# Mutating a minibinder against an Actinomycetes RAMA domain-containing protein

The target was a RAMA domain-containing protein from Actinomycetes, possibly a single domain of it.

Target sequence: MPTLSINFDPVVIAHLLKASGDDTVHVTLSLSTGAQTSSSSPVTPHGPLAELMQADLIKAGTVLTFHQRRAKRSGRAVVTADGQLIVDGHASPFPSPSKAAEAVTGNVINGWTLWHVEGVGRTLDDLRRELDSRTSR

Starting binder: HNASEIKISIELVLDKEDGRRRARLRRVMRVGGKERVLFEESYEDVDEKMLMRIMKKTMRMFETIYSLFGGGAEPSISITKKRRRR

Predicted starting complex, target first:
Amino acid sequence: MPTLSINFDPVVIAHLLKASGDDTVHVTLSLSTGAQTSSSSPVTPHGPLAELMQADLIKAGTVLTFHQRRAKRSGRAVVTADGQLIVDGHASPFPSPSKAAEAVTGNVINGWTLWHVEGVGRTLDDLRRELDSRTSR
Amino acid sequence: HNASEIKISIELVLDKEDGRRRARLRRVMRVGGKERVLFEESYEDVDEKMLMRIMKKTMRMFETIYSLFGGGAEPSISITKKRRRR
């Protein structure tokens, strides 16, 4: 249950305003994830992507794309460690592939058949079928 | 195959152009050295009150993203100044 709370003194605003009068001021907040982390307690994924992530069929940082040529729409998303999707052009993550697809397309649509793993051409639905075959009875 | 490092950044850029203060808020993702802008908003005629709101929004946005990575992400914060070309 890691939490982060950031507070700043309102005087910082005055300093930023003053500094930005003569210079360009950059305020950057960054998060890095990667193979180098030796954390003892990774995030447990939740939601509809959880099984795919636990089976290592998809992982945090996997890029998903789609293109709808007739509607001239496309989208890109990144899977988070807890199983949500961060979508290009949106500030908040989405809890499911279909919710992410709805946000980009403006229509209720099956995100499992829409989102493809970048560079591979497989849909999320293809990955579910692969999972089922690996856990076949 | 190399493991891709994922870096998610929230960048706020403040400057003054033609006597008007501007702000640009961006969320940027870098995977394997390739950078992509995920979200961008621009603000015109930024005063102290507006900048306060933008900064609070920026901090809350970062806190939310941090919580989604559950301690598997390394946070950093920097404030830098770059001299404007004249």
């Amino acid at each position: 249950m890691p939490t982060l709370s950031i507070n700043f003194d309102p005087v910082v605003i005055a300093h930023l305003l003053k500094a930005s009068g003569d210079d360009t001021v950059h305020v950057t907040l960054s998060l890095s994830t990667g193979a180098q982390t030796s954390s003892s307690s990774p995030v447990t994924p939740h939601g509809p992507l959880a099984e795919l992530m636990q089976a290592d069929l998809i992982k945090a940082g996997t890029v998903l794309t789609f293109h709808q040529r007739r509607a001239k729409r496309s989208g890109r998303a990144v899977v988070t460690a807890d199983g949500q999707l961060i979508v290009d052009g949106h500030a908040s993550p989405f809890p499911s592939p279909s919710k992410a697809a709805e946000a980009v397309t403006g229509n209720v649509i099956n995100g499992w058949t829409l989102w493809h793993v970048e560079g591979v051409g497989r849909t999320l639905d293809d990955l579910r079928r692969e999972l089922d075959s690996r856990t076949s009875r | 195959h190399n493991a891709s490092e994922i870096k998610i950044s929230i960048e706020l850029v403040l400057d003054k152009e033609d006597g008007r203060r501007r702000a640009r808020l961006r969320r940027v993702m870098r995977v394997g050295g390739k950078e992509r802008v995920l979200f961008e908003e621009s603000y015109e005629d930024v005063d102290e009150k507006m900048l306060m709101r933008i900064m609070k929004k920026t901090m809350r946005m970062f806190e939310t993203i941090y919580s989604l990575f559950g301690g598997g992400a390394e946070p950093s914060i920097s404030i830098t100044k770059k001299r404007r070309r004249r």

All structures and binding outcomes here were predicted by computation, and none was measured.

## Candidate 1: L38F+F62Y

With L38F+F62Y, predicted binding came out far stronger than for the starting design. On the binder's third strand, F38 kept leucine's contact with target D88 and its backbone hydrogen bond to G89, and also reached target R76, A77 and V78. On the binder's helix, Y62 stayed against target L4, I6, L29 and S30, lost L31, and added a hydrogen bond to the S30 backbone.

A broader ring at 38 and a hydroxyl at 62 could each have helped, but their contributions were not separated. This candidate became the template, the best design so far and the base for further mutations.

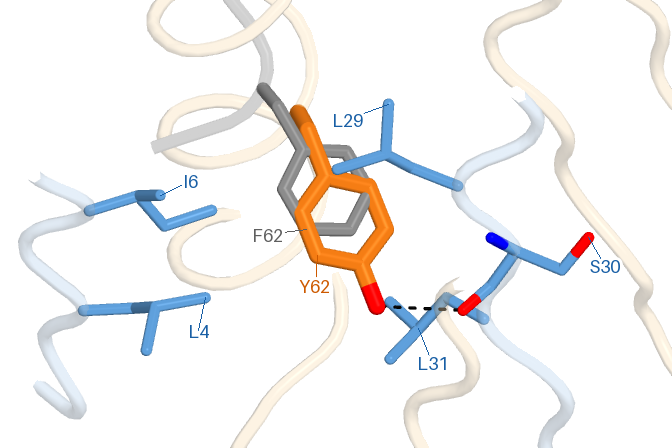
F62Y beside target L4, I6, L29, S30 and L31, with the old side chain in gray, the new one in orange and target residues in blue. In every panel, a dashed line is a polar contact in that particular model; some don't hold up in repeat predictions, and the text doesn't count them.

## Candidate 2: L14F+M61V

For binding to the target, L14F+M61V was predicted to be very harmful. L14, on the binder's first strand, had touched target L16 and paired with the V25 backbone, while binder M61 in the helix had rested against target A91. The candidate could not be placed reliably on the target, so there were no new contacts to interpret. Crowding by the ring and valine's poor fit to helices were both possible causes. Neither mutation was kept.

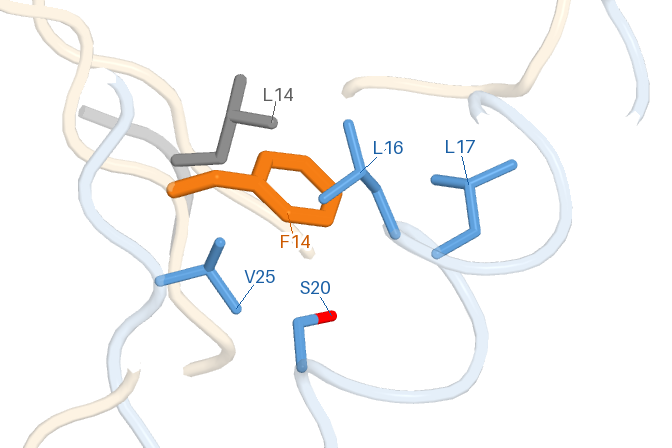
L14F shown with target L16, L17, S20 and V25.

## Candidate 3: R27P

Relative to the template, R27P was predicted to bind far worse. From the binder's second strand, arginine had lain against target I86 and hydrogen-bonded to the backbone of V87, H90 and A91. Proline made no lasting contact, and the binder's adjacent strand lost interactions too, including the bond from V37 to target R76. Proline cannot donate hydrogen bonds, and it may also have distorted the sheet. R27 stayed.

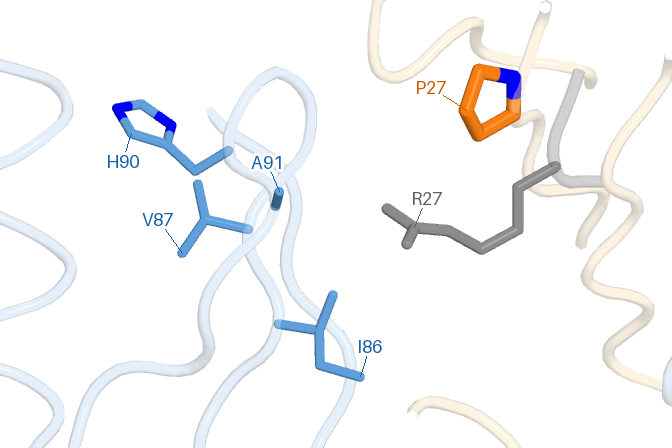
R27P shown with target I86, V87, H90 and A91.

## Candidate 4: G70F

With G70F, modelled binding came out about equal to the template's. This binder loop glycine had only grazed target P2, P42 and V43, and phenylalanine found no consistent partner. Elsewhere, binder K81 gained a salt bridge to target D23, while binder Y66 and L68 lost some contacts. Hydrophobic bulk seemed to add little without a surface to settle on, and the mutation was not adopted.

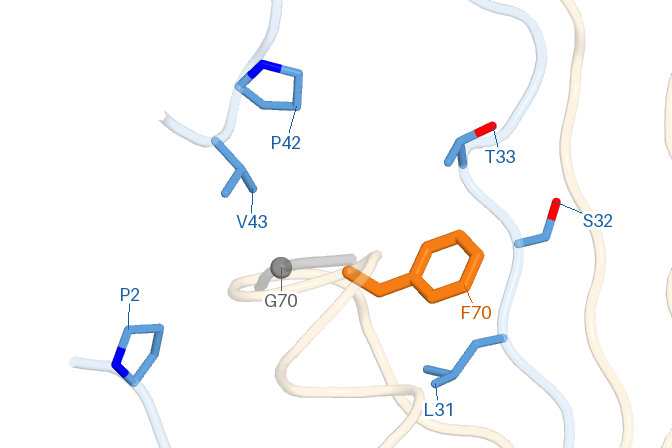
G70F shown with target P2, L31, S32, T33, P42 and V43.

## Candidate 5: R21L

For predicted binding, R21L was very harmful. On the binder's second strand, R21 had leaned on L17 of the target helix and hydrogen-bonded to both its backbone and target S20. Leucine only brushed L17, and the backbone bond between binder K16 and target S20 disappeared as well. The site probably needed arginine's reach and polar tip, neither of which leucine offers. The template was unchanged.

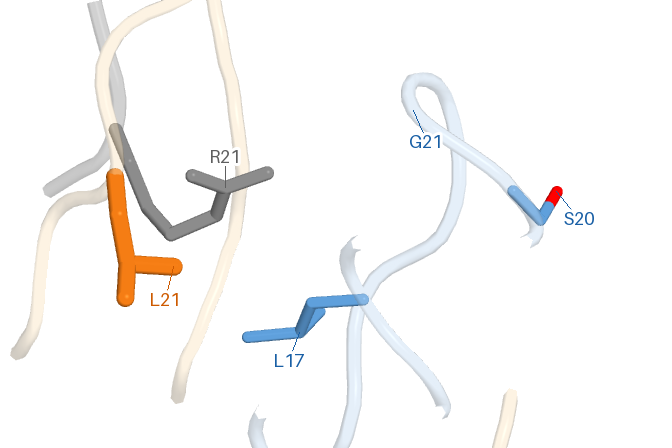
R21L shown with target L17, S20 and G21.

## Candidate 6: S78L

Relative to the template, S78L was expected to bind about the same. Serine and leucine, on the binder's fourth strand, made the same backbone hydrogen bond with target T28. A main-chain interaction can survive a change of side chain, which likely explained the tolerance. Elsewhere, binder I10 gained contact with target L29 and binder K16 lost its bond to target S20. S78L was not carried forward.

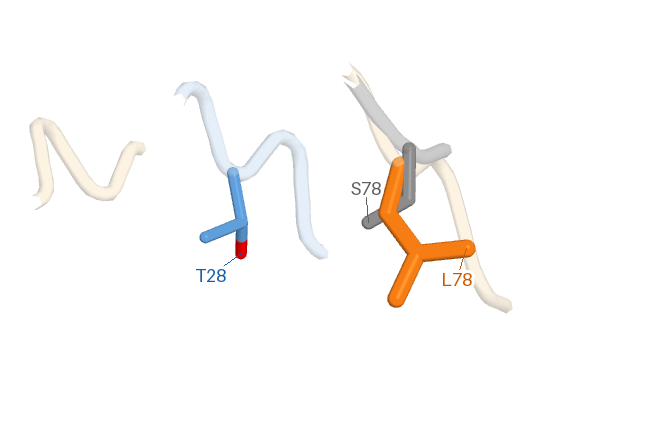
S78L shown with target T28.

## Candidate 7: R84H

With R84H, computed binding came out level with the template's. Near the binder's C terminus, histidine preserved the contact with target D23 but gave up arginine's hydrogen bonds to the backbone of target S20 and G21. Those bonds apparently contributed little, perhaps because a flexible tail can bond to water just as readily. The template kept R84.

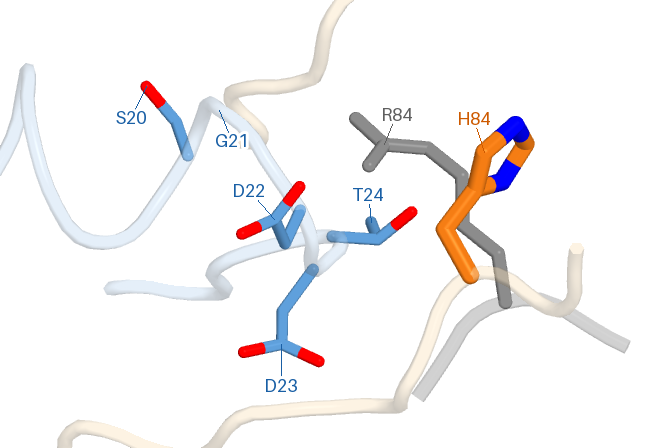
R84H shown with target S20, G21, D22, D23 and T24.

## Candidate 8: F38E

For binding to the target, F38E was predicted to be harmful. Glutamate retained the backbone bond to target G89 and the contact with D88, but no longer covered R76, A77 and V78. It also placed a negative charge beside the acidic D88, and binder V37 lost its bond to target R76. Lost packing and charge repulsion were both plausible causes. F38 stayed.

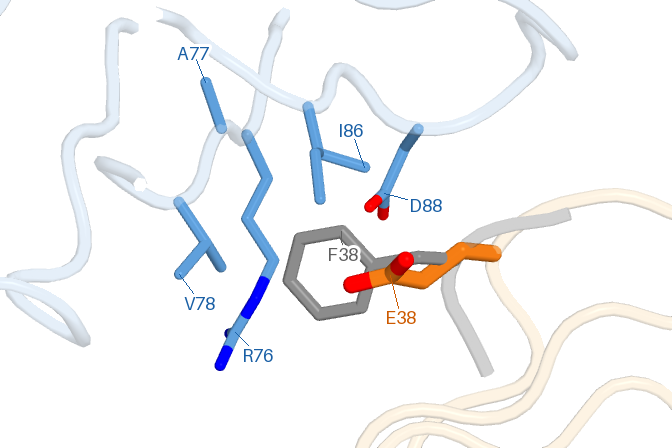
F38E shown with target R76, A77, V78, I86 and D88.

## Candidate 9: M59H

Relative to the template, M59H was modelled as binding far worse. From the binder's helix, methionine had reached into a hydrophobic patch formed by target I6, F8 and L29. Histidine touched only F8, and binder M52 lost its own contact with that ring. A flexible, nonpolar chain probably filled this space better than a rigid, polar ring could. The mutation was dropped.

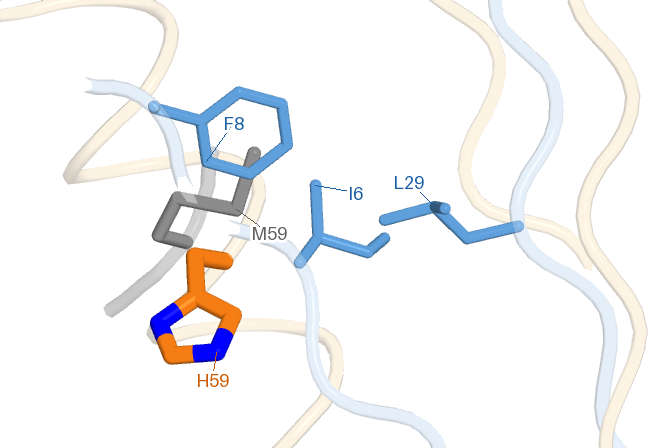
M59H shown with target I6, F8 and L29.

## Candidate 10: I65F

With I65F, predicted binding came out far weaker than for the template. Isoleucine in the binder's helix had only skimmed target L31, whereas phenylalanine settled against target I86. However, binder R27 lost its contact with I86, and binder V37 and K56 lost theirs with target R76 and F8, respectively. The larger ring may have gained its contact by displacing more useful ones. I65 was retained.

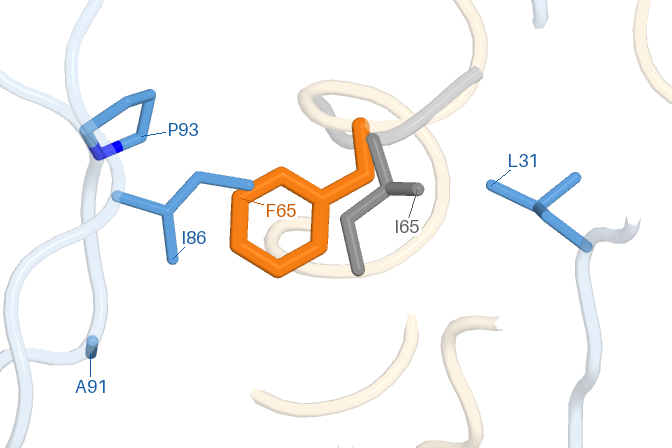
I65F shown with target L31, I86, A91 and P93.

## Candidate 11: F38Q+E63T

For modelled binding, F38Q+E63T was harmful. Glutamine held on to target D88 and G89 but left R76, A77 and V78. In the binder's helix, E63 had lain along target L4 and S5 and hydrogen-bonded to the I6 backbone, while the shorter threonine scarcely reached L4. A new salt bridge from binder R86 to target D22 evidently did not compensate. Either mutation could have caused the decline, and neither was kept.

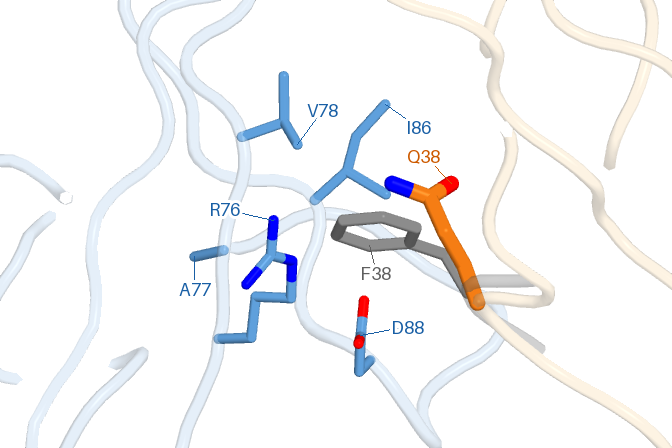
F38Q shown with target R76, A77, V78, I86 and D88.

## Candidate 12: E11D+S67M

Relative to the template, E11D+S67M was predicted to bind about the same. Position 11, on the binder's first strand, made only glancing contact with target V27 and T28 as either acid. In the binder's helix, methionine turned serine's marginal approach into a contact with target M1. Chain ends are often mobile, so that contact may have been worth little. The template was left as it was.

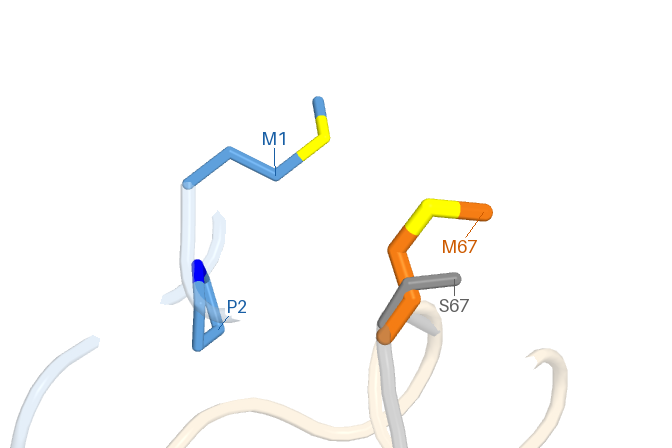
S67M shown with target M1 and P2.

## Candidate 13: F38L+E63R

With F38L+E63R, computed binding came out far weaker than for the template. Returning to leucine preserved the contacts with target D88 and G89 but removed those with R76, A77 and V78. Arginine at binder position 63 lost glutamate's hold on target S5 and the I6 backbone, and hardly met L4. Binder L14 and M55 also came away from target L16.

The result fitted a preference for F38 and E63, although the cost could not be divided between the mutations. Both were discarded.

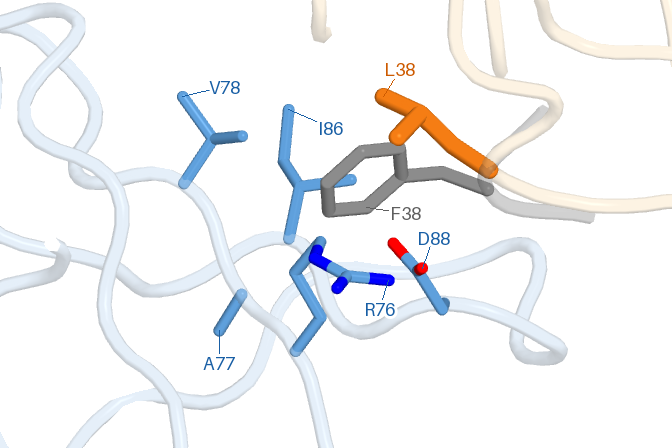
F38L shown with target R76, A77, V78, I86 and D88.

## Candidate 14: Y62A+S78L

For binding to the target, Y62A+S78L was predicted to be harmful. Alanine touched only target L29, losing tyrosine's contacts with L4, I6 and S30, including the hydrogen bond. Binder L78 again kept the backbone pairing with target T28. Because S78L alone had been neutral, removal of the tyrosine ring and its hydroxyl was the likely cause. The pair was not adopted.

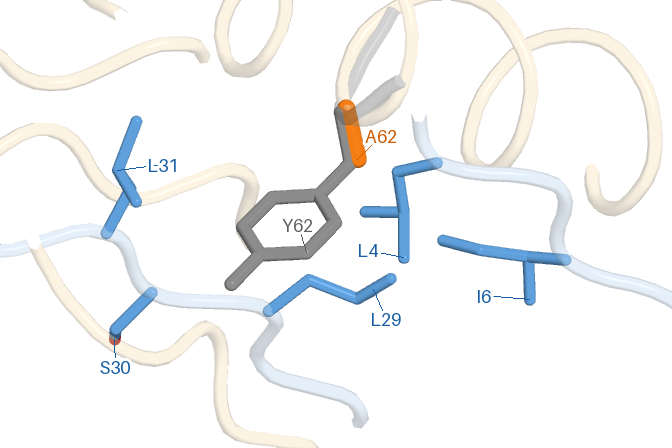
Y62A shown with target L4, I6, L29, S30 and L31.

## Candidate 15: F69L

Relative to the template, F69L was expected to bind far worse. At the end of the binder's helix, phenylalanine had spanned target A60 and T80, whereas leucine met target L31 instead. Nearby, binder Y66 lost target P2 and binder L68 lost target I86. Hydrophobicity alone seemed insufficient here, and the ring's size and shape may have seated this end of the helix. F69 stayed.

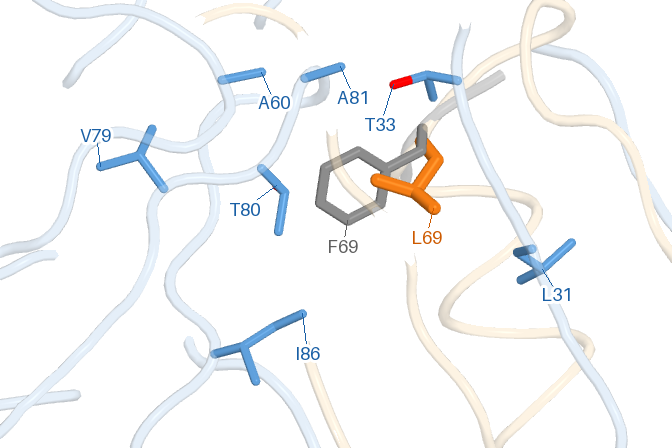
F69L shown with target L31, T33, A60, V79, T80, A81 and I86.

## Candidate 16: L14M

With L14M, predicted binding came out stronger than for the template. Leucine had touched target L16 and paired with the V25 backbone. Methionine instead made a backbone hydrogen bond with target S20 and lay against G21.

The binder's whole first strand had slid along the target by two residues. Binder S4 replaced I6 opposite target T33, binder I6 replaced I8 opposite target L31, and binder L12 took over the contacts with target L16 and V25. At the binder's N terminus, H1 gained a backbone bond with target V63, and N2 met target G61 and hydrogen-bonded to T62.

A two-residue shift keeps a strand's alternating side chains facing the same way. The gain may have come from this new register and its longer pairing, though the contacts did not show why methionine favored it. This candidate became the template.

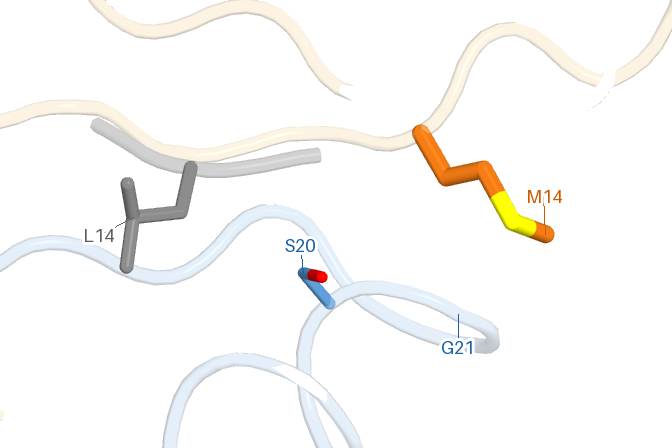
L14M shown with target S20 and G21, with the old binder superimposed on the new pose.

## Candidate 17: R27Y

For predicted binding, R27Y was very harmful. Tyrosine touched target A91 but reproduced neither arginine's contact with I86 nor its hydrogen bonds to the backbone of V87, H90 and A91. The binder's first strand also slipped back toward its earlier register, losing the new contacts of H1 and N2. Since residues as different as proline and tyrosine both fared badly, the shared loss of arginine's hydrogen bonds was a likely cause. R27 was retained.

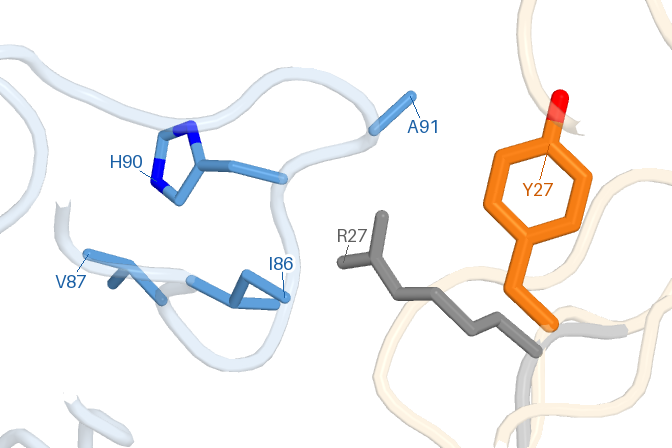
R27Y shown with target I86, V87, H90 and A91.

## Final design: L14M+L38F+F62Y

Candidate 16 was the best overall. It was predicted to bind far better than the starting design, and its interface was modelled with confidence.

Final binder: HNASEIKISIELVMDKEDGRRRARLRRVMRVGGKERVFFEESYEDVDEKMLMRIMKKTMRMYETIYSLFGGGAEPSISITKKRRRR

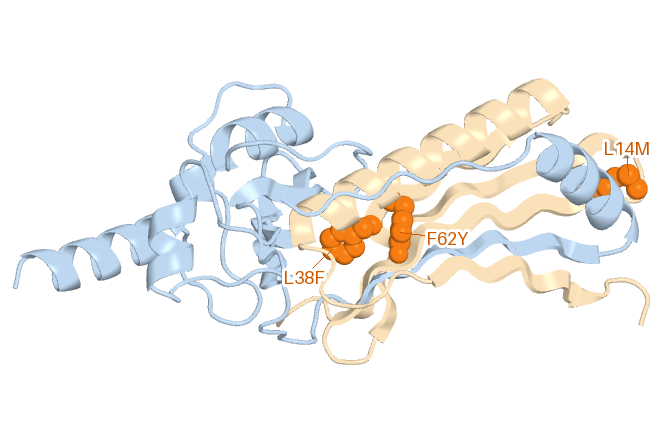
The final complex, with the target in pale blue, the binder in pale orange and the side chains from L14M, L38F and F62Y as orange spheres.

## What the predictions favored for this target

The predictions favored a binder whose first and fourth strands paired with the target strand around T24 to S32, and whose helix covered the hydrophobic surface alongside. That helix did best with a flexible, nonpolar M59 against target I6, F8 and L29, an aromatic Y62 bonding to the target S30 backbone, and an aromatic F69 against target A60 and T80. Glutamate at binder position 63 also appeared useful, although it was changed only alongside another mutation.

On the binder's sheet, the favored residues were arginines that could hydrogen-bond to target backbone, R21 at target L17 and R27 at target V87, H90 and A91, together with a broad F38 ring across target R76 to V78. Methionine at binder position 14 came with the preferred strand register.

The predictions argued against replacing those arginines, shrinking the rings at binder positions 62 and 69, placing an acid beside target D88, putting a polar ring at binder position 59 or adding aromatic bulk at 65. The mutations tried at binder positions 11, 67, 70, 78 and 84, all before the register shift, made little difference to predicted binding.